Scientist: The target is the bacterial endoribonuclease YbeY: MDPSDHWGVQYAVSRRGIPASISFRYWIDRSLAFLKVRGAGTVRIVDEQESAALNLAYRGKSAPTNVLSFVFEPPIGWSGDYLGDLVICAPVVQREALEQRKSPRAHWAHLTVHGVLHLLGYDHLDPRDAQEMESREIQILQMMGFADPYQDSEDAMAGSRSTLAELQENHVFQ

The starting minibinder is: MDEIVALRESLREELNGFTYEGEIYELSSGKFQLKFFFVGVSPDPISHIEAKSLEEARAVFKMRVKRYNRPQ

A model of the two together, with the target as the first chain:
């Protein structure tokens, strides 16, 4: 299957420092292949203003967010394979990668895979679904050569564990 | 290659103070394409969804409006 024929990638921002459309299609292709499904959809890369407006309408929050997944709900009798839309906020992703000391490419890949799983109906309605979703994300990313995005690198990160004693005692991993 | 032949229908809906528009195009294959707009927020159509009939495209539009306007 060639997912590049089924996934549109739209840049509503400058492409500088953002993965090429072929990268997004590759990450999506690998996710769908792992899950043995077919699907079409849209990836839209936006600025903070658009992300915040979409997040306000969708979640009631007037702040930008890293990724929004707009699952496709098929009407009765639907036979197509549209999965939905991913809207990814480039400034937020880039800032998170820097703050978390992650490769920007790895962070983009993780959020794309995360969004695809949401479009396929992996959800977080209960704790078992959340754990299964994360396990699938890890497997898909590692097949592509990316590290586990949930691995606690706090022991490897400079400074964060050695700051205030209270924070270390109450520090939520990671 | 499936090409736009004609604009068949324009749709508009307001929900919770937000405005959404849809344009349904007939394609050369006889299928239809819905272009979905979040008016005043996204300058371009957010999604391009193929449907097998005009009726199906209308149903898709209504569902997309609700999806993009779901309070959390």

Colleague: The structures and binding outcomes here all come from prediction rather than measurement.

Scientist: What happens with I49N, R67F and R70Q in the binder?

Colleague: Ile49 rests against target Phe72 and Tyr82. Arg67 touches target Phe70 and hydrogen-bonds to the Val71 backbone, and both arginines form salt bridges with target Glu73, with Arg70 also meeting Tyr58. The modelled interface deteriorates sharply, leaving no reliable pose. Losing a greasy contact and both charge partners of Glu73 could explain it, though the effects can't be separated.

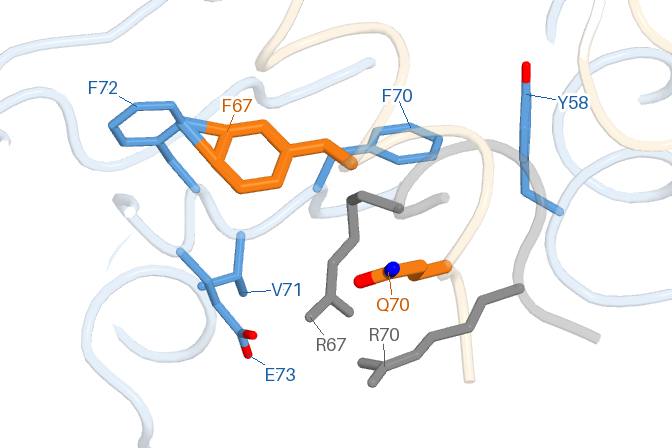
R67F and R70Q near target Tyr58, Phe70 and Glu73, with old side chains gray, new ones orange and target residues blue. The close-ups each come from a single predicted structure, whose polar contacts are dashed; the text follows the consensus of the predictions, so the two can differ.

Scientist: And M63L, in the binder's helix?

Colleague: Met63 lies along target Glu73, Pro74 and Pro75. The modelled interface improves, making this the running best. Leucine touches only Pro75, so the gain isn't from broader contact; perhaps a less flexible hydrophobic side chain settles more easily against the proline ring.

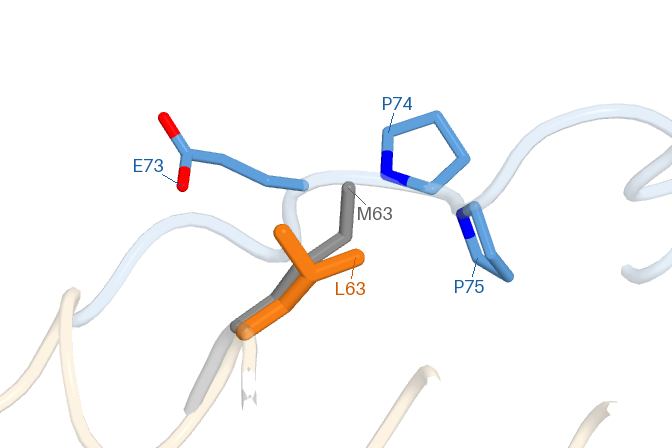
M63L beside target Glu73, Pro74 and Pro75.

Scientist: What about F18E, E50D and Y68M on top of that?

Colleague: Binder Phe18 covers target Leu56 and Ala57, and binder Glu50 grazes target Trp78. Tyr68 sits against target Leu54 and Phe70 and hydrogen-bonds to Asp85. The design underperforms in silico. Glu18 finds no lasting partner, Asp50 still grazes Trp78, and Met68 meets target Tyr58 and Phe70 but has no hydroxyl for Asp85. Binder Arg64 also loses its hydrogen bonds to the target backbone. These losses probably outweigh a few gains elsewhere.

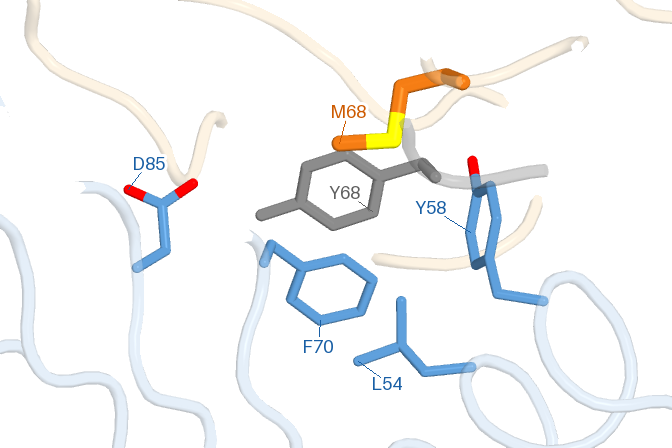
Y68M among target Leu54, Tyr58, Phe70 and Asp85.

Scientist: How does the binder fare with F18T, S42Y and P71M?

Colleague: Phe18 has its hydrophobic patch, Ser42 hydrogen-bonds to target Glu50, and Pro71 brushes target Tyr58. The modelled interaction gets much weaker, and no dependable arrangement emerges. Threonine may cover too little of the patch, or tyrosine may crowd the serine's site.

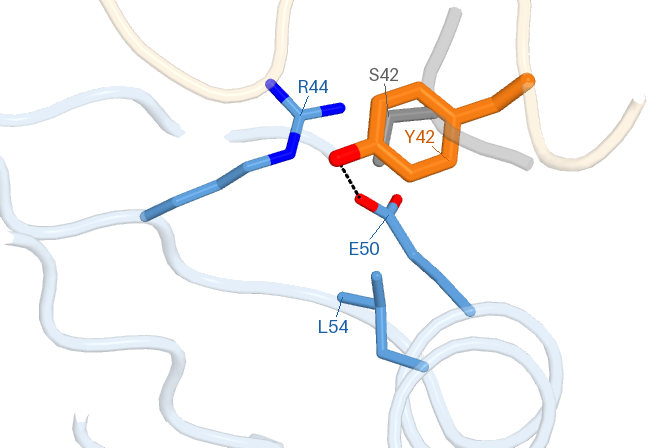
S42Y near target Arg44, Glu50 and Leu54.

Scientist: Suppose it carries F18N, L63A and R70W?

Colleague: These replace the binder's contacts with target Leu56 and Ala57, with Pro75, and with Tyr58 and Glu73, respectively. The design underperforms badly in silico. Asn18 only skims Ala57, Ala63 still reaches Pro75, and Trp70 spreads over target Tyr58, Arg59 and Gly60 without the salt bridge. Its added surface apparently can't offset the losses, which include binder Tyr68's contact with target Leu54.

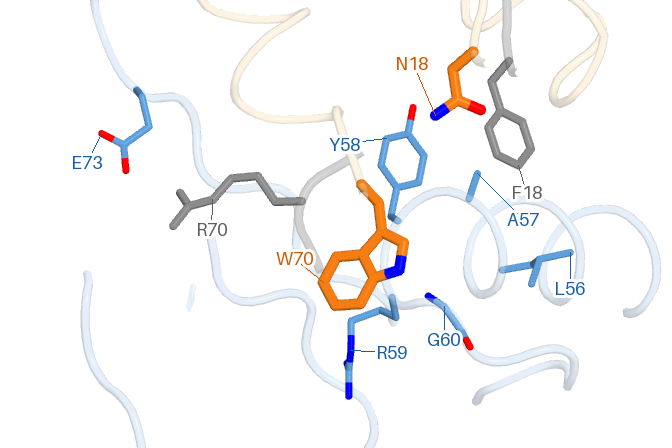
R70W and F18N by target Leu56 through Gly60 and Glu73.

Scientist: What does D44E do alone?

Colleague: Binder Asp44, in a loop, forms a salt bridge with target Arg44. The modelled interface deteriorates. Glutamate keeps that bridge, but the one between binder Arg70 and target Glu73 disappears. The longer side chain may nudge the binder's placement, so matching charge doesn't seem sufficient.

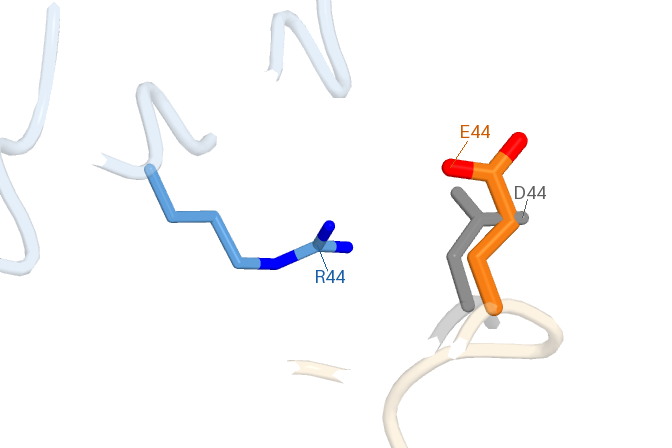
D44E opposite target Arg44.

Scientist: And K52M?

Colleague: Binder Lys52, also in a loop, hydrogen-bonds to the backbone of target Gly77. The modelled interaction stays about level, and the running best keeps lysine. Methionine loses the bond and just brushes target Ser79, suggesting that this bond contributes little.

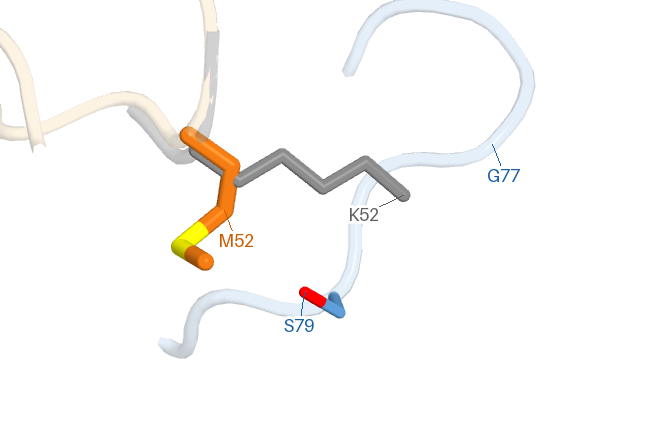
K52M near target Gly77 and Ser79.

Scientist: What if it's K52Y, together with A51M?

Colleague: Besides Lys52's bond to Gly77, that changes binder Ala51, which lightly touches target Trp78. The modelled interface deteriorates severely, with no trustworthy pose. Since losing the lysine's bond was tolerated, added bulk at either position is the likelier cause.

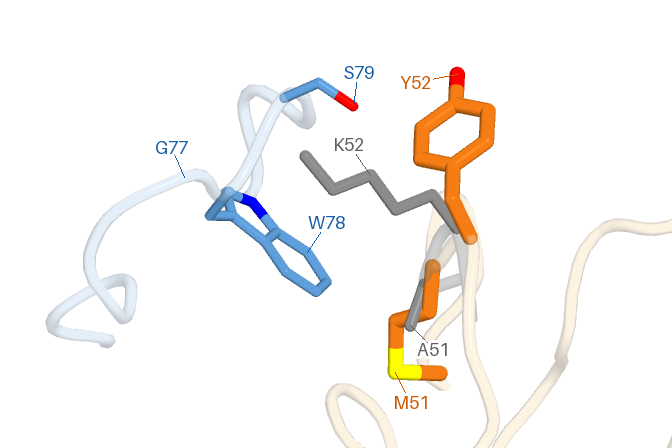
K52Y and A51M along target Gly77, Trp78 and Ser79.

Scientist: What comes of N69V?

Colleague: Asn69, at the end of the binder's helix, hardly meets target Ala57. Without it the modelled interaction gets far weaker, and the binder has no settled placement. So faint a contact doesn't explain this. Asparagine often suits helix ends, so the cause may lie in the binder's own shape.

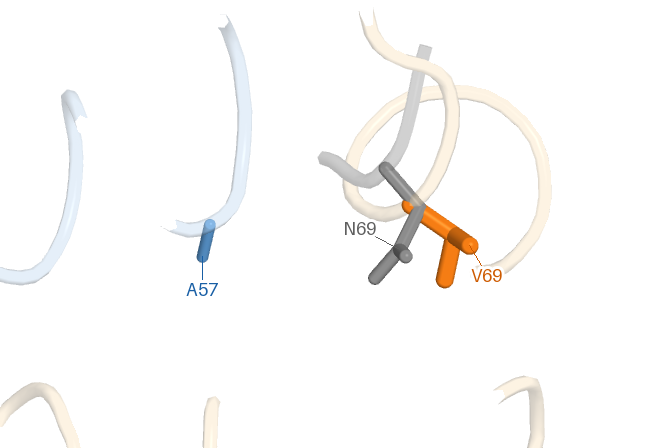
N69V next to target Ala57.

Scientist: How about P45V, S47D and R67I?

Colleague: Binder Pro45 makes a backbone hydrogen bond to target Gln10, and Ser47 grazes target Thr42, Tyr82 and Asp85. In the running best, Arg67 hydrogen-bonds to target Tyr58 and leans on Phe70 and Val71. The design falls far behind in silico, lacking a credible pose. Asp47 might repel Asp85, and isoleucine can't supply arginine's hydrogen bond.

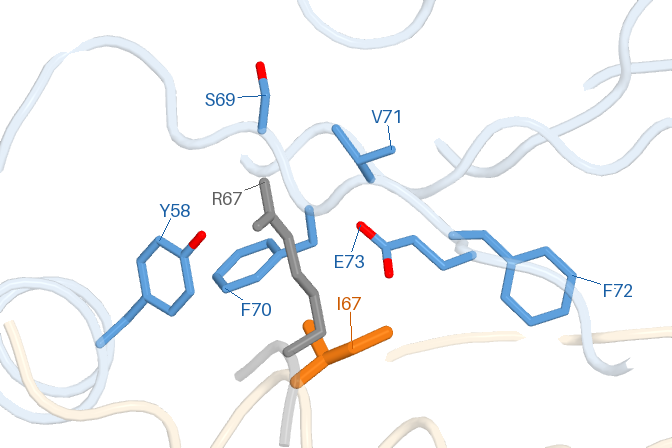
R67I facing target Tyr58 and Ser69 through Glu73.

Scientist: And F18W with P45L and S47V?

Colleague: Binder Phe18 is on target Leu56 and Ala57, Pro45 bonds to Gln10, and Ser47 lies near Asp85. The modelled interface deteriorates greatly, and no clear pose remains. Removing proline may loosen the loop, and valine offers Asp85 no polar partner, but no replacement is isolated.

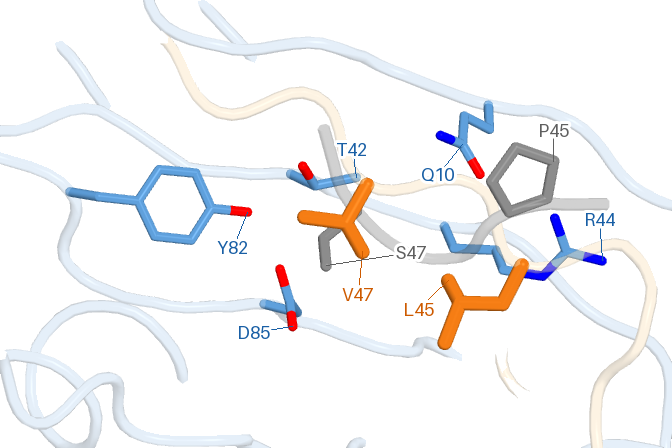
S47V and P45L near target Gln10, Thr42, Arg44, Tyr82 and Asp85.

Scientist: What do F38M, S42H and R70V give?

Colleague: Phe38, on a binder strand, contacts target Leu54 and Ala57. Ser42 bonds to target Glu50, and Arg70 meets target Tyr58 and Glu73. The modelled interaction becomes much weaker, without a convincing pose. The lost salt bridge or the larger residue at 42 could be responsible.

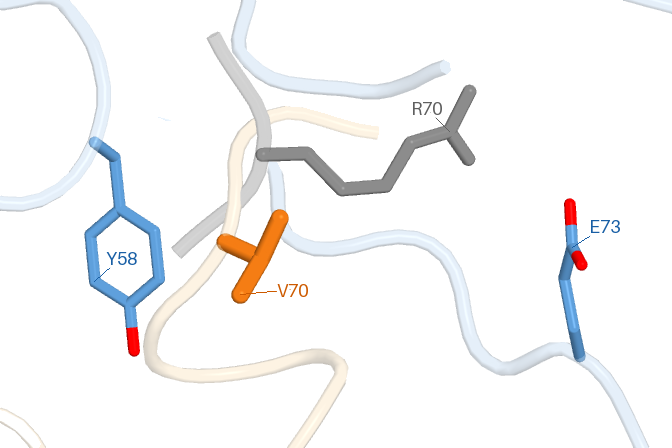
R70V near target Tyr58 and Glu73.

Scientist: What about F18Y and I46V?

Colleague: Phe18 covers its usual patch, while binder Ile46 makes a backbone hydrogen bond to target Gln10. The design underperforms heavily in silico, with no firm placement. Valine retains the backbone groups, so the contacts give no clear explanation; an added hydroxyl or a missing methyl may upset a close fit.

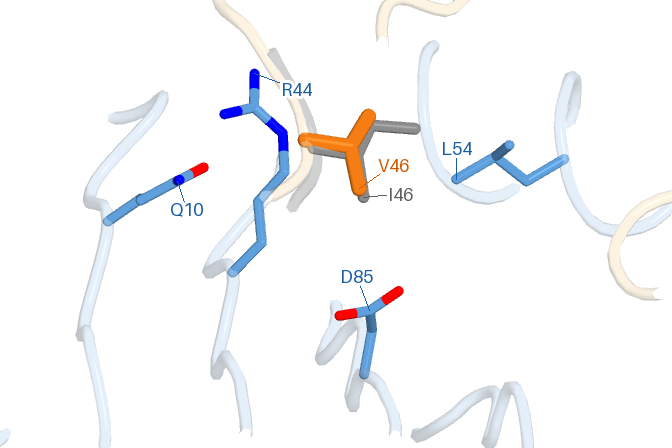
I46V among target Gln10, Arg44, Leu54 and Asp85.

Scientist: And S42D by itself?

Colleague: That replaces the binder serine bonded to target Glu50. The modelled interface deteriorates drastically, and the pose becomes unreliable. Aspartate would put like charges together. With tyrosine and histidine also appearing in poor designs, this site may prefer something small and neutral.

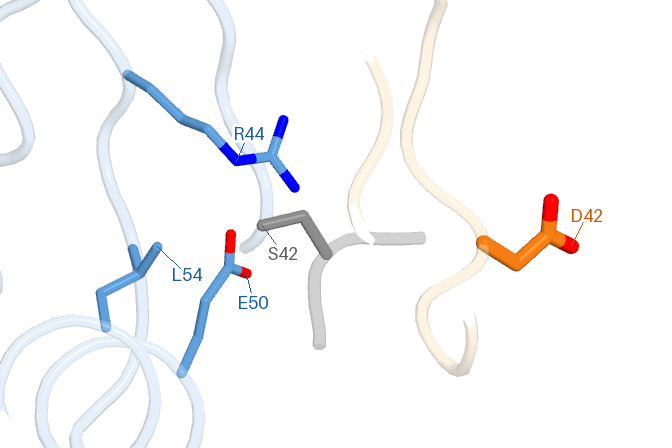
S42D laid onto the earlier design's pose, near target Arg44, Glu50 and Leu54.

Scientist: What happens with P43E and A51T?

Colleague: Binder Pro43 skims target Arg44 and Glu50, and Ala51 skims target Trp78. This design outperforms the running best in silico and takes its place. Glu43 has no steady partner, and Thr51 still only grazes Trp78. Binder Arg70 gains a backbone hydrogen bond with target Ala57 and contact with Arg59, while the backbone bonds to target Gln10 go. The benefit looks indirect, and neither replacement can take sole credit.

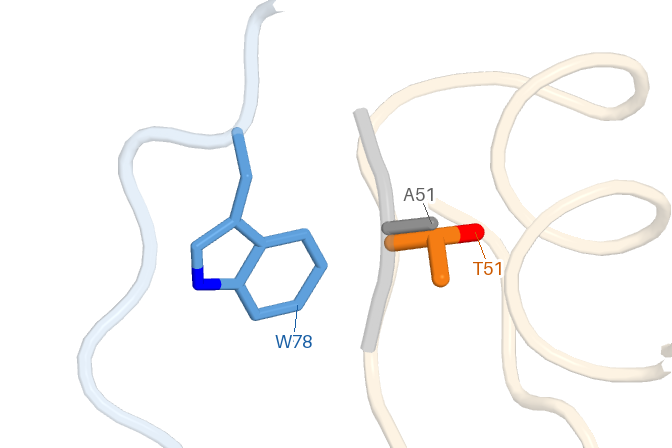
A51T beside target Trp78.

Scientist: Then E23Q, F38V and P71G, added to those?

Colleague: Binder Glu23 and Pro71 have no persistent target contact here, and Phe38 lies on target Leu54 and Ala57. The modelled interaction gets stronger, so all three join the running best. Gln23 stays unengaged, Val38 keeps Leu54, and Gly71 forms a backbone hydrogen bond with target Tyr58, plausibly because glycine has the amide hydrogen that proline lacks. Binder Val41 also meets Leu54, and Pro45 and Ile46 regain their bonds to Gln10. Which replacement matters most is unresolved.

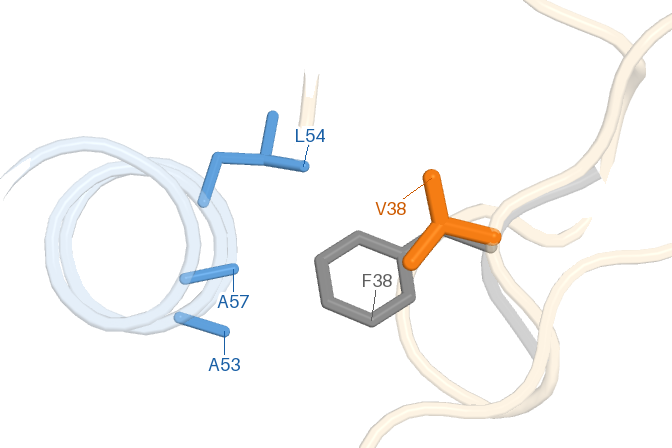
F38V against target Ala53, Leu54 and Ala57.

Scientist: What about I49Y, R67D and N69Y?

Colleague: Binder Ile49 nestles among target Phe72, Trp78 and Tyr82. Arg67 touches target Phe70, bonds to the Val71 backbone and pairs with Glu73, while Asn69 brushes target Ala57. The modelled interface deteriorates steeply, leaving no believable pose. Asp67 probably repels Glu73, tyrosine may overfill the aromatic cluster, and the helix again loses its asparagine.

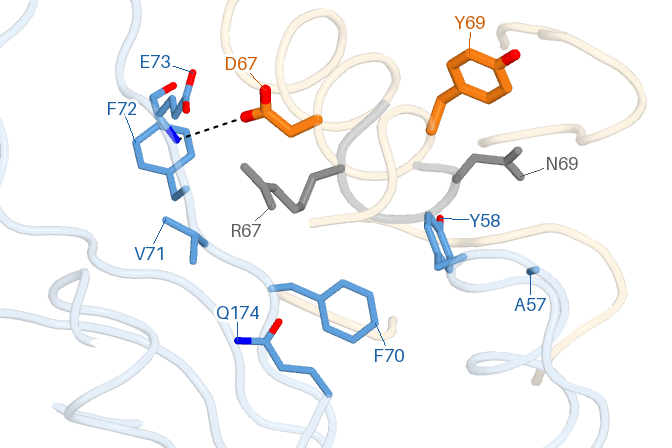
R67D and N69Y near target Ala57, Tyr58, Phe70 through Glu73 and Gln174.

Scientist: Which design comes out best overall?

Colleague: The one carrying E23Q, F38V, P43E, A51T, M63L and P71G. It far outperforms the start in silico, with a confidently predicted interface: MDEIVALRESLREELNGFTYEGQIYELSSGKFQLKFFVVGVSEDPISHIETKSLEEARAVFKLRVKRYNRGQ

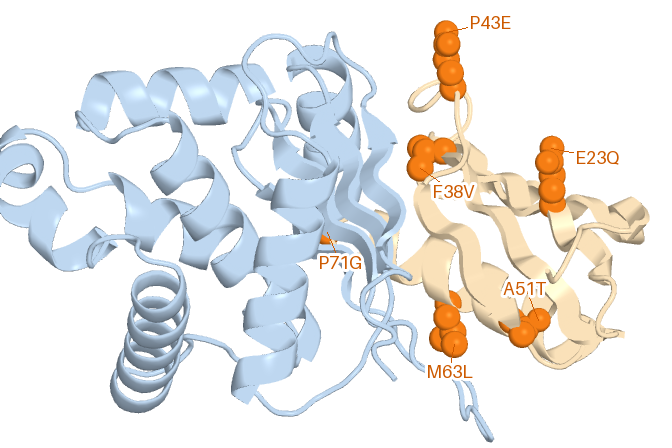
The final complex, with the target pale blue, the binder pale orange and side chains that differ from the start as orange spheres.

Scientist: So what does this target want from a binder?

Colleague: The predictions favor two hydrophobic contact areas. Binder Phe18, Val38, Val41 and Tyr68 cover the target helix from Ala53 to Ala57, while Ile49, Val60 and Leu63 meet the group of target Phe72, Pro75, Trp78 and Tyr82.

They also favor well-placed polar partners: binder Arg64, Ser47 and Tyr68 for target Asp85, Arg67 for Glu73, and both arginines for the target backbone around Val71. The backbones of binder Pro45 and Ile46 engage target Gln10, and that of Gly71 engages Tyr58.

Single replacements argue for leucine at binder position 63 and against Asp42, Glu44 and Val69. Less certainly, since the evidence comes from combined replacements, the predictions favor keeping Phe18 and Arg67, and avoiding acids at 47 and 67 and extra bulk near target Trp78.